A surface that mixes lysines and arginines with oily side chains poses a chemical problem: a partner has to bury the nonpolar parts without stranding the charges. Here that surface belongs to the transcriptional repressor NrdR, and the binder is a nanobody. All structures and binding effects come from computation, and none has been tested experimentally.

Target: MKCPYCLHEENKVIDKRNTEVNSTRRRRECLKCKKRFTTYERVESIDLVIIKKDGRREPFEKEKIRKGLIKACEKRPVSLEKIEQAVDKIEAELRKLKSKEIQSSIVGEKIMNRLKKLDKVAYVRFASVYRSFADITDFQKELRDLTKGGNKK

Starting nanobody: EVQLVESGGGLVQAGGSLRLSCAASGRSISDLNLGWFRQAPGKERTFVARIDWFLDDIYYADSVKGRFTISRDNAKNTVYLQMNSLKPEDTAIYYCAAKGLDASDGLKIYWGQGTQVTVSS

Computed backbone of the complex, before any changes:
């Protein structure tokens, strides 16, 4: 680790603390210039790619999961803290999979499982819309019936 | 309650392009599933394209894949359908549709009035 002031590579740790964002904060002193600086140590996150149903490949975005859970729990007695914990658990579960390329259906399934634990009413509301769109959607099912040459009145 | 107004239809030569717009009011589109359907003369209404609010999954009918692109602009509360390489069989009234989580509406589907697209040979 090079000193940001003089580029000398030797320093000593004079203080170490864990932070609330799951990282280690270290106060360091350069052995050459004696100036002090702070470093943070975090586990490097592996980039995940989400494979959408139409074949598109998009980077994993934790914020999309957060927004989805917040919306599903709107007007429900679910704290933002519990929602954030669920988001973190979903991300951790996705990163434990052996592949960094994840089908969007797997993401949806994990979100539904966590939502069921958070609030069963919110889960039922979300499941009624999501299952239609994840397995066989009302639009896709209706389209398949129409494309078979049948007229629906 | 959501109101949808389509625009951008018209007459275009085969091989041409059009961009349809659907302006929504009454509610943000950011938490709505949004789609386009079309109805050719004498035919039933059929699916064209859909974008789900959750995870932004996008779906297309096989007949339009690679030619049409659905998109949305949450700041303008508008969903779009970019139609390229248009064919005479794409001639139809195009309808915007929306569906959301609102339990008070019982999963109601909201429809626009439609906009005519005519593709000449």
């Amino acid at each position: 680790m090079k000193c940001p002031y003089c580029l000398h590579e030797e320093n000593k740790v004079i203080d170490k603390r864990n932070t609330e964002v799951n990282s280690t904060r270290r106060r360091r002193e350069c052995l050459k210039c004696k100036k002090r600086f702070t470093t943070y140590e975090r586990v490097e996150s592996i980039d995940l790619v989400i494979i959408k149903k139409d074949g598109r490949r998009e980077p994993f975005e934790k914020e999309k999961i957060r927004k989805g859970l917040i919306k599903a729990c709107e007007k429900r007695p679910v704290s933002l803290e519990k929602i954030e914990q669920a988001v973190d658990k979903i991300e951790a579960e996705l990163r434990k999979l052996k592949s960094k390329e994840i089908q969007s259906s797997i993401v949806g399934e994990k979100i539904m499982n966590r939502l069921k634990k958070l609030d069963k009413v919110a889960y039922v509301r979300f499941a009624s819309v999501y299952r239609s769109f994840a397995d066989i959607t009302d639009f896709q099912k209706e389209l398949r019936d129409l494309t078979k040459g049948g007229n629906k009145k | 309650e959501v109101q949808l107004v389509e625009s951008g239809g018209g007459l275009v030569q085969a091989g041409g392009s059009l961009r349809l717009s659907c302006a929504a009011s009454g509610r943000s589109i950011s938490d709505l599933n949004l789609g386009w359907f079309r109805q050719a003369p004498g035919k039933e209404r059929t699916f064209v394209a859909r974008i789900d609010w959750f995870l932004d999954d996008i779906y297309y009918a096989d007949s339009v894949k690679g030619r049409f692109t659905i998109s949305r602009d949450n700041a303008k509360n508008t969903v779009y359908l970019q139609m390229n390489s248009l064919k005479p069989e794409d001639t139809a009234i195009y309808y915007c549709a929306a569906k959301g989580l609102d339990a008070s509406d019982g999963l109601k589907i909201y429809w626009g009035q439609g906009t005519q697209v005519t593709v000449s040979s």

Numbering runs sequentially along each chain rather than following an antibody scheme. Substitutions are always in the binder and are made on the running best, initially the starting nanobody.

## Variant 1

Q: Does L32F+L55W+D56E improve complementarity with the target?

A: Yes, predicted binding improves. In CDR2, L55 meets the target's V107 and K52 backbone. W55 keeps these, spreads across target I50, E58, K64 and S104, and hydrogen-bonds to Y130. E56 loses the salt bridge D56 makes with target K64, and position 32 in CDR1 makes no lasting contact. The pose shifts, and credit cannot yet be divided. This becomes the running best.

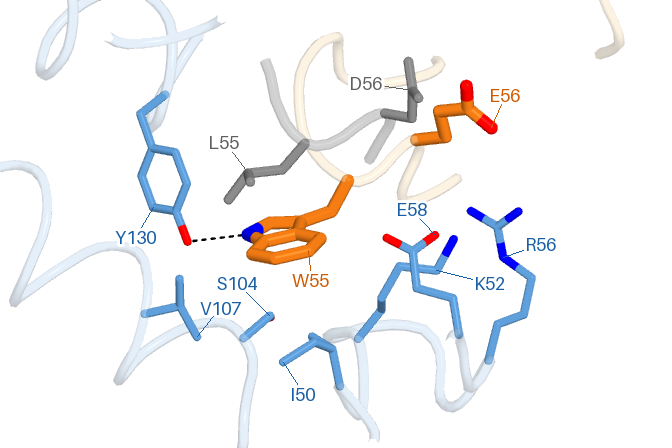
L55W and D56E near target K52, R56, V107 and Y130, with old side chains gray, new ones orange and target residues blue. In every panel, a dashed line is a polar contact in that particular model; the description keeps to bonds found in a majority of the models.

## Variant 2

Q: Is D102Y likely to strengthen binding?

A: No, it is predicted to weaken it greatly. D102 in CDR3 only grazes target R125, and the tyrosine variant has no reliable pose. So faint a contact does not explain the loss.

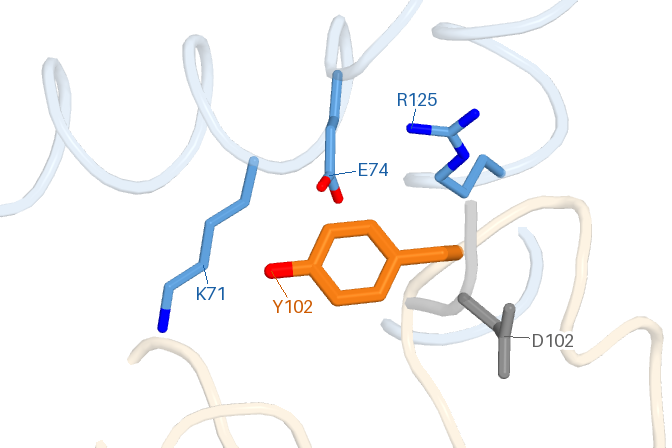
D102Y with target K71, E74 and R125.

## Variant 3

Q: Would G35F+D52S+K108N be preferred over the running best?

A: No, the running best is predicted to bind better. F35 merely brushes target F133, as glycine does, S52 skims target V129, and position 108 stays uninvolved. The pose moves, and binder N33 and F54 lose hydrogen bonds to the target. No single substitution can be blamed.

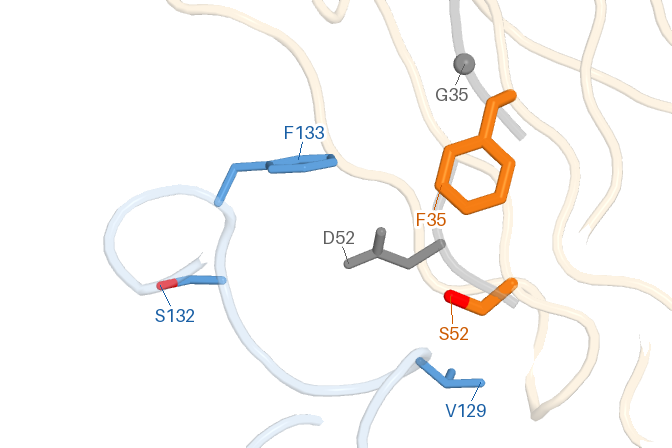
G35F and D52S with target V129, S132 and F133.

## Variant 4

Q: Does D31E+N33K+L34F improve the fit?

A: No, modeled binding worsens. In CDR1, E31 loses the salt bridge D31 forms with target K71, and F34 makes no lasting contact. K33 adds a hydrogen bond to the target's R131 backbone, and binder D102 picks up K71, but these gains apparently fall short.

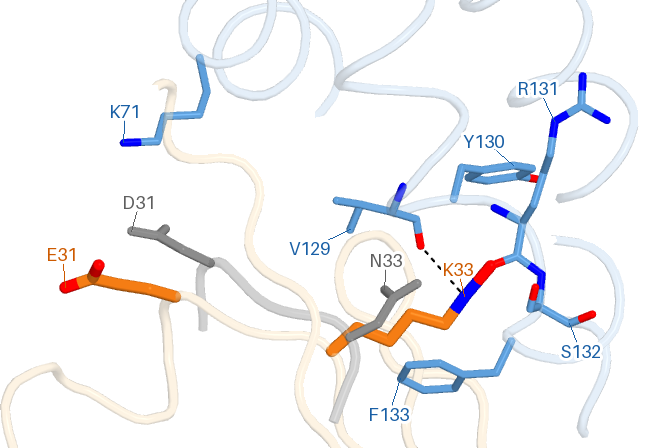
N33K and D31E with target K71, V129, R131 and F133.

## Variant 5

Q: Is W55L likely to strengthen binding?

A: No, it probably weakens it. Leucine retains target V107 and the K52 backbone but gives up the wider contacts and the hydrogen bond to target Y130. This reversal isolates position 55, suggesting that the large indole ring contributes to variant 1's gain.

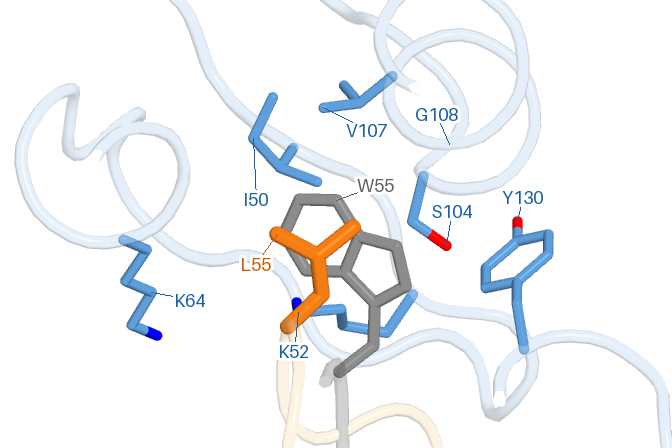
W55L with target I50, K52, V107 and Y130.

## Variant 6

Q: Would F54G be preferred for engaging the target?

A: No, the running best is predicted to bind far better. F54 in CDR2 nestles against target K64, I111, F126 and Y130, whereas glycine yields no dependable pose. Removing the ring probably empties a hydrophobic pocket and loosens the loop.

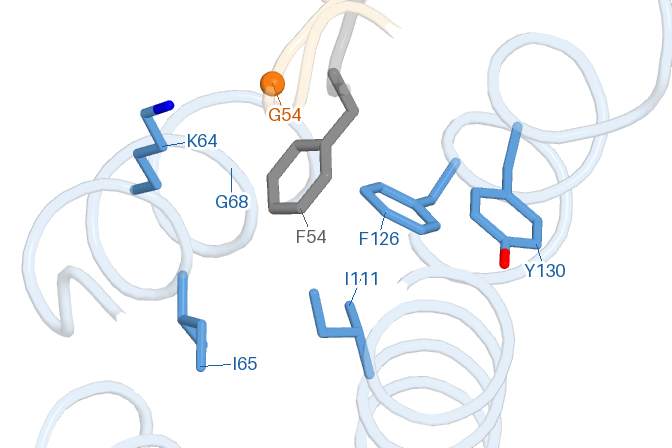
F54G with target K64, I111, F126 and Y130.

## Variant 7

Q: Does D105W improve complementarity at the interface?

A: Yes, computed binding improves. D105 in CDR3 has no stable partner, while W105 lies against target R125. An indole can cover an arginine's flat, charged end or its nonpolar stem, which may explain the gain. D105W joins the running best.

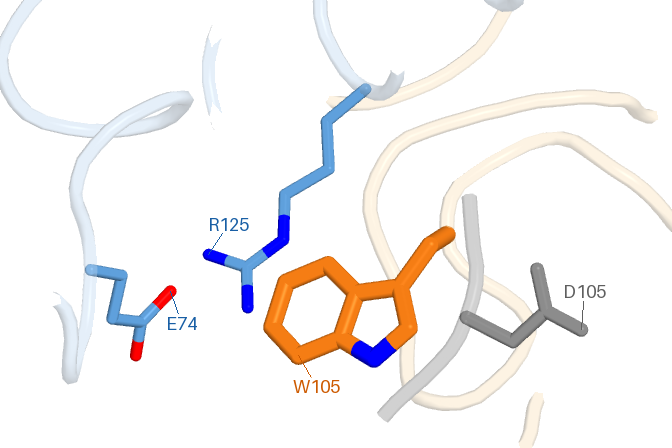
D105W with target E74 and R125.

## Variant 8

Q: Is D57F likely to strengthen binding?

A: No, a large loss is predicted, with no trustworthy pose. Despite sitting near a like charge, D57 in CDR2 hydrogen-bonds to the backbone of target K53 and D54. A phenyl ring offers no such bonds and probably suits this polar loop poorly.

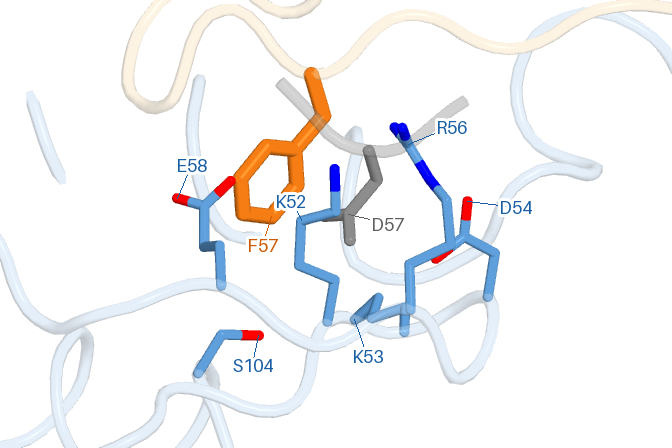
D57F with target K52, K53, D54 and R56.

## Variant 9

Q: Would F32L+W55L+E56D be preferred over the running best?

A: No, it is predicted to bind far more weakly. It undoes variant 1 while keeping W105. D56 regains its salt bridge to target K64, but L55 covers less surface, the pose shifts, and binder F54 loses its hold on K64. The recovered charge pair apparently cannot compensate.

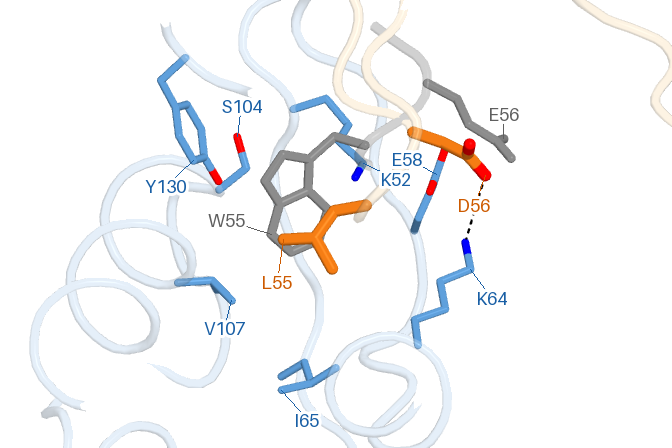
W55L and E56D with target K52, K64, V107 and Y130.

## Variant 10

Q: Does D52N improve the fit?

A: No, predicted binding worsens sharply. D52 in CDR2 only skirts target S132, and N52 has no lasting contact. Nearby, binder F54 loses target K64 and binder W55 loses target S104, so the aspartate may help position its loop.

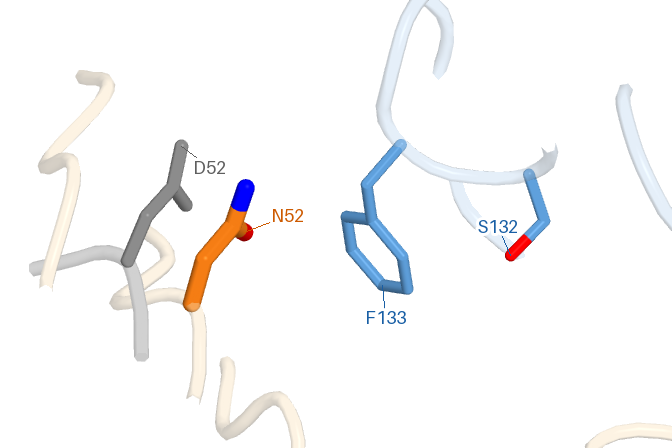
D52N with target S132 and F133.

## Variant 11

Q: Is D31N+W53Y+G100S likely to strengthen binding?

A: No, it probably weakens it greatly, and no credible pose emerges. The substitutions remove the charge paired with target K71, shrink the ring resting on target G68, F126 and V129, and add a side chain near V129. Their effects cannot be separated here.

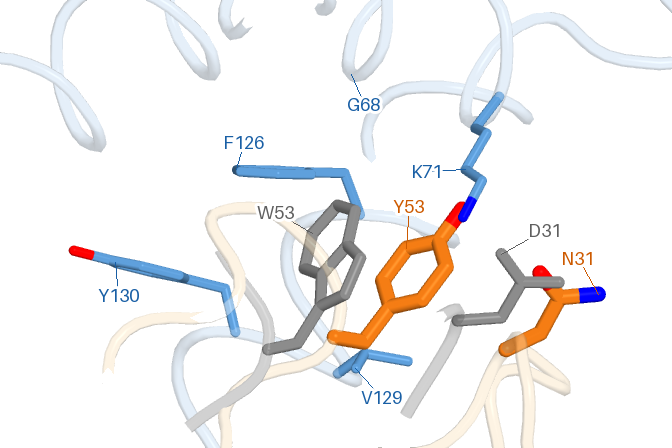
W53Y and D31N with target G68, K71, F126 and V129.

## Variant 12

Q: Would L107F be preferred for engaging the target?

A: No, the prediction favors the running best. L107 in CDR3 lightly touches target L143, while F107 settles against target S128. Binder W105 loses target R125, and binder D57 loses part of its grip, so the new contact may cost more than it brings.

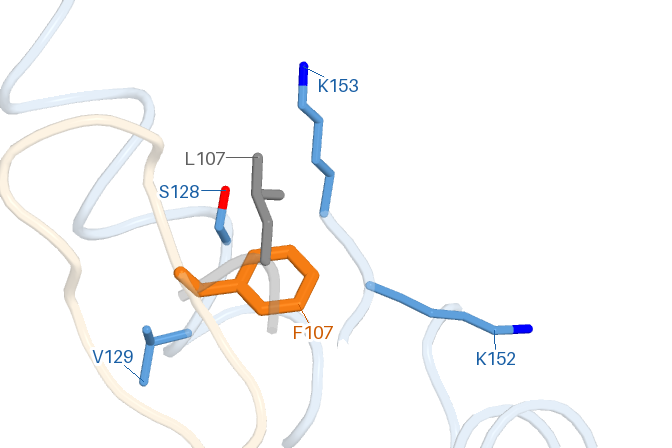
L107F with target S128 and V129, the old binder overlaid on the new pose.

## Variant 13

Q: Does L101F improve complementarity with the target?

A: Yes, predicted binding improves greatly. F101 in CDR3 keeps leucine's contacts with target K71, R125 and V129 and also reaches A72 and F126. The broader ring seems to fill this space between helices more fully. Binder W105 gains target V121, and binder D52 now hydrogen-bonds to target S132. L101F is carried forward.

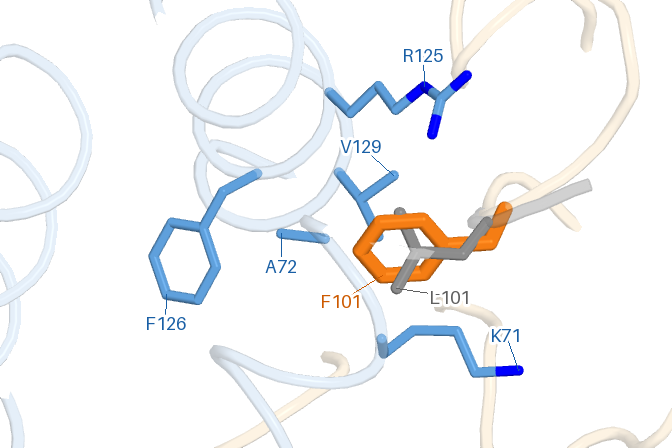
L101F with target K71, A72, R125, F126 and V129.

## Variant 14

Q: With F101 present, is D52N likely to strengthen binding?

A: No, a large loss is predicted again. The hydrogen bond to target S132 disappears, N52 just grazes target Y130, and binder F54 again loses its backbone bond to target K64. Since asparagine is similar in size, the carboxylate itself probably matters.

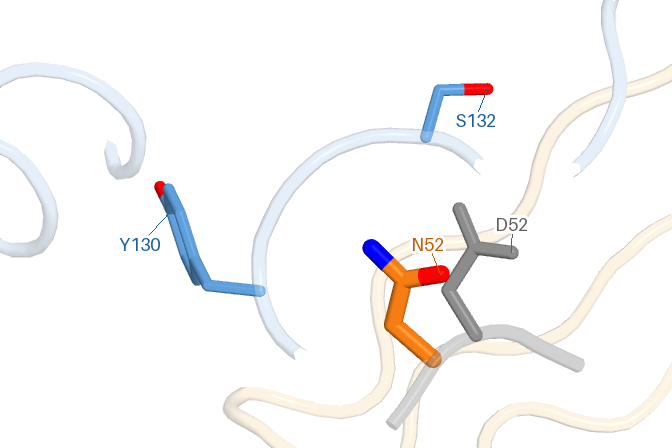
D52N with target Y130 and S132.

## Variant 15

Q: Would W53Y alone be preferred over the running best?

A: No, its modeled binding is far weaker. W53 in CDR2 spans target G68, F126, V129 and Y130, while tyrosine only brushes K67 and G68. The pose shifts, and binder W55 loses its hydrogen bond to target Y130. This patch appears to need tryptophan's breadth.

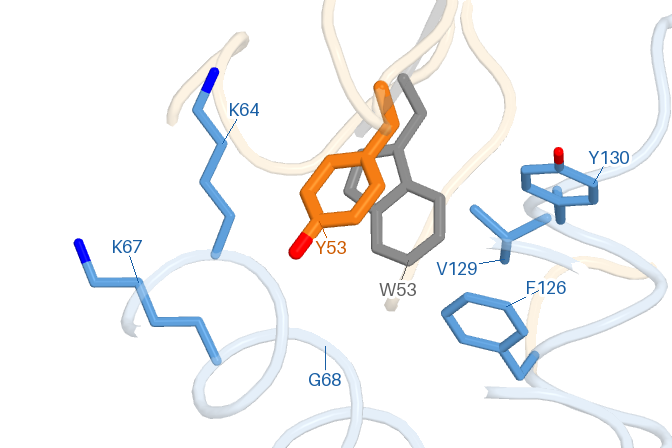
W53Y with target K67, G68, F126, V129 and Y130.

## Variant 16

Q: Does D52N+W53Y+I58T improve the fit?

A: No, computed binding is much worse. N52 loses target S132, Y53 retains only target V129, and T58 lacks the backbone hydrogen bond from I58 to target D54. D52N and W53Y are each costly alone, so this says little about threonine.

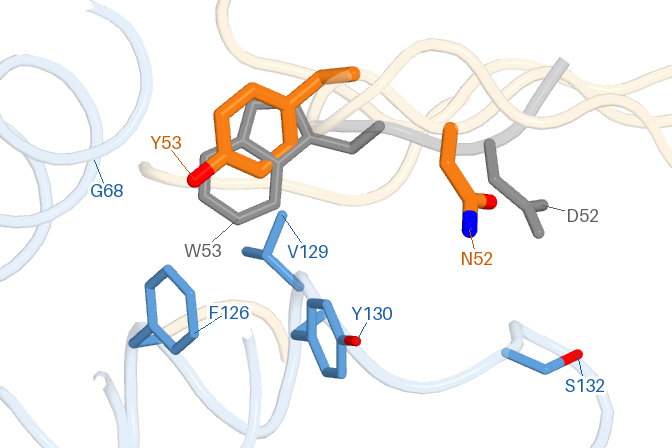
W53Y and D52N with target F126, V129, Y130 and S132.

## Variant 17

Q: Is I58T alone likely to strengthen binding?

A: No, it probably weakens it. Position 58 keeps its backbone bond to target D54, yet binder N33 and D52 lose target S132, and binder F54 loses target F126. Direct contacts do not explain this; isoleucine may support CDR2's shape.

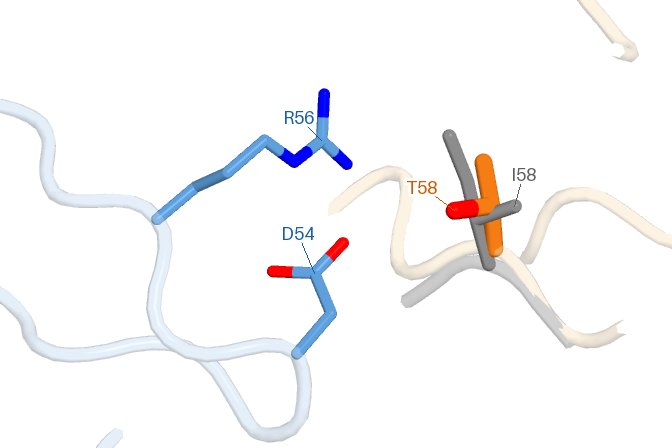
I58T with target D54 and R56, the old binder overlaid on the new pose.

## What the target wants

The best design overall is variant 13, carrying L32F+L55W+D56E+L101F+D105W. It has a confidently modeled interface and is predicted to bind far better than the starting nanobody.

Final nanobody: EVQLVESGGGLVQAGGSLRLSCAASGRSISDFNLGWFRQAPGKERTFVARIDWFWEDIYYADSVKGRFTISRDNAKNTVYLQMNSLKPEDTAIYYCAAKGFDASWGLKIYWGQGTQVTVSS

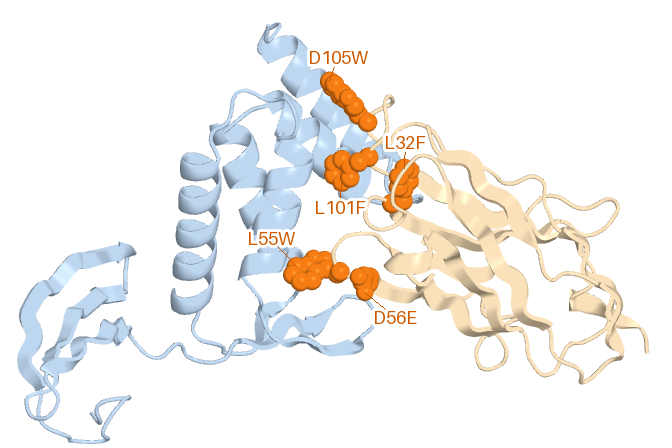
The final complex, with the target pale blue, the binder pale orange and side chains that differ from the start as orange spheres.

The predictions favor large aromatic side chains on both CDR2 and CDR3. Binder W53 and F54 cover the patch around target F126 and Y130, and W55 extends from there toward target I50 and K52. Binder F101 fits between target A72 and F126, while W105 covers target V121 and R125.

Around these rings, the models favor keeping binder D52 beside target S132, D57 against the target's K53–D54 backbone, and isoleucine at 58. Binder D31 pairs with target K71, although its value is never tested alone, and neither is that of F32 or E56.

The predictions argue against shrinking the rings at binder positions 53 to 55, neutralizing D52, or adding aromatics indiscriminately, since those tried at 57, 102 and 107 all fare worse. Added bulk appears to help where it gains surface while leaving the main neighboring contacts in place.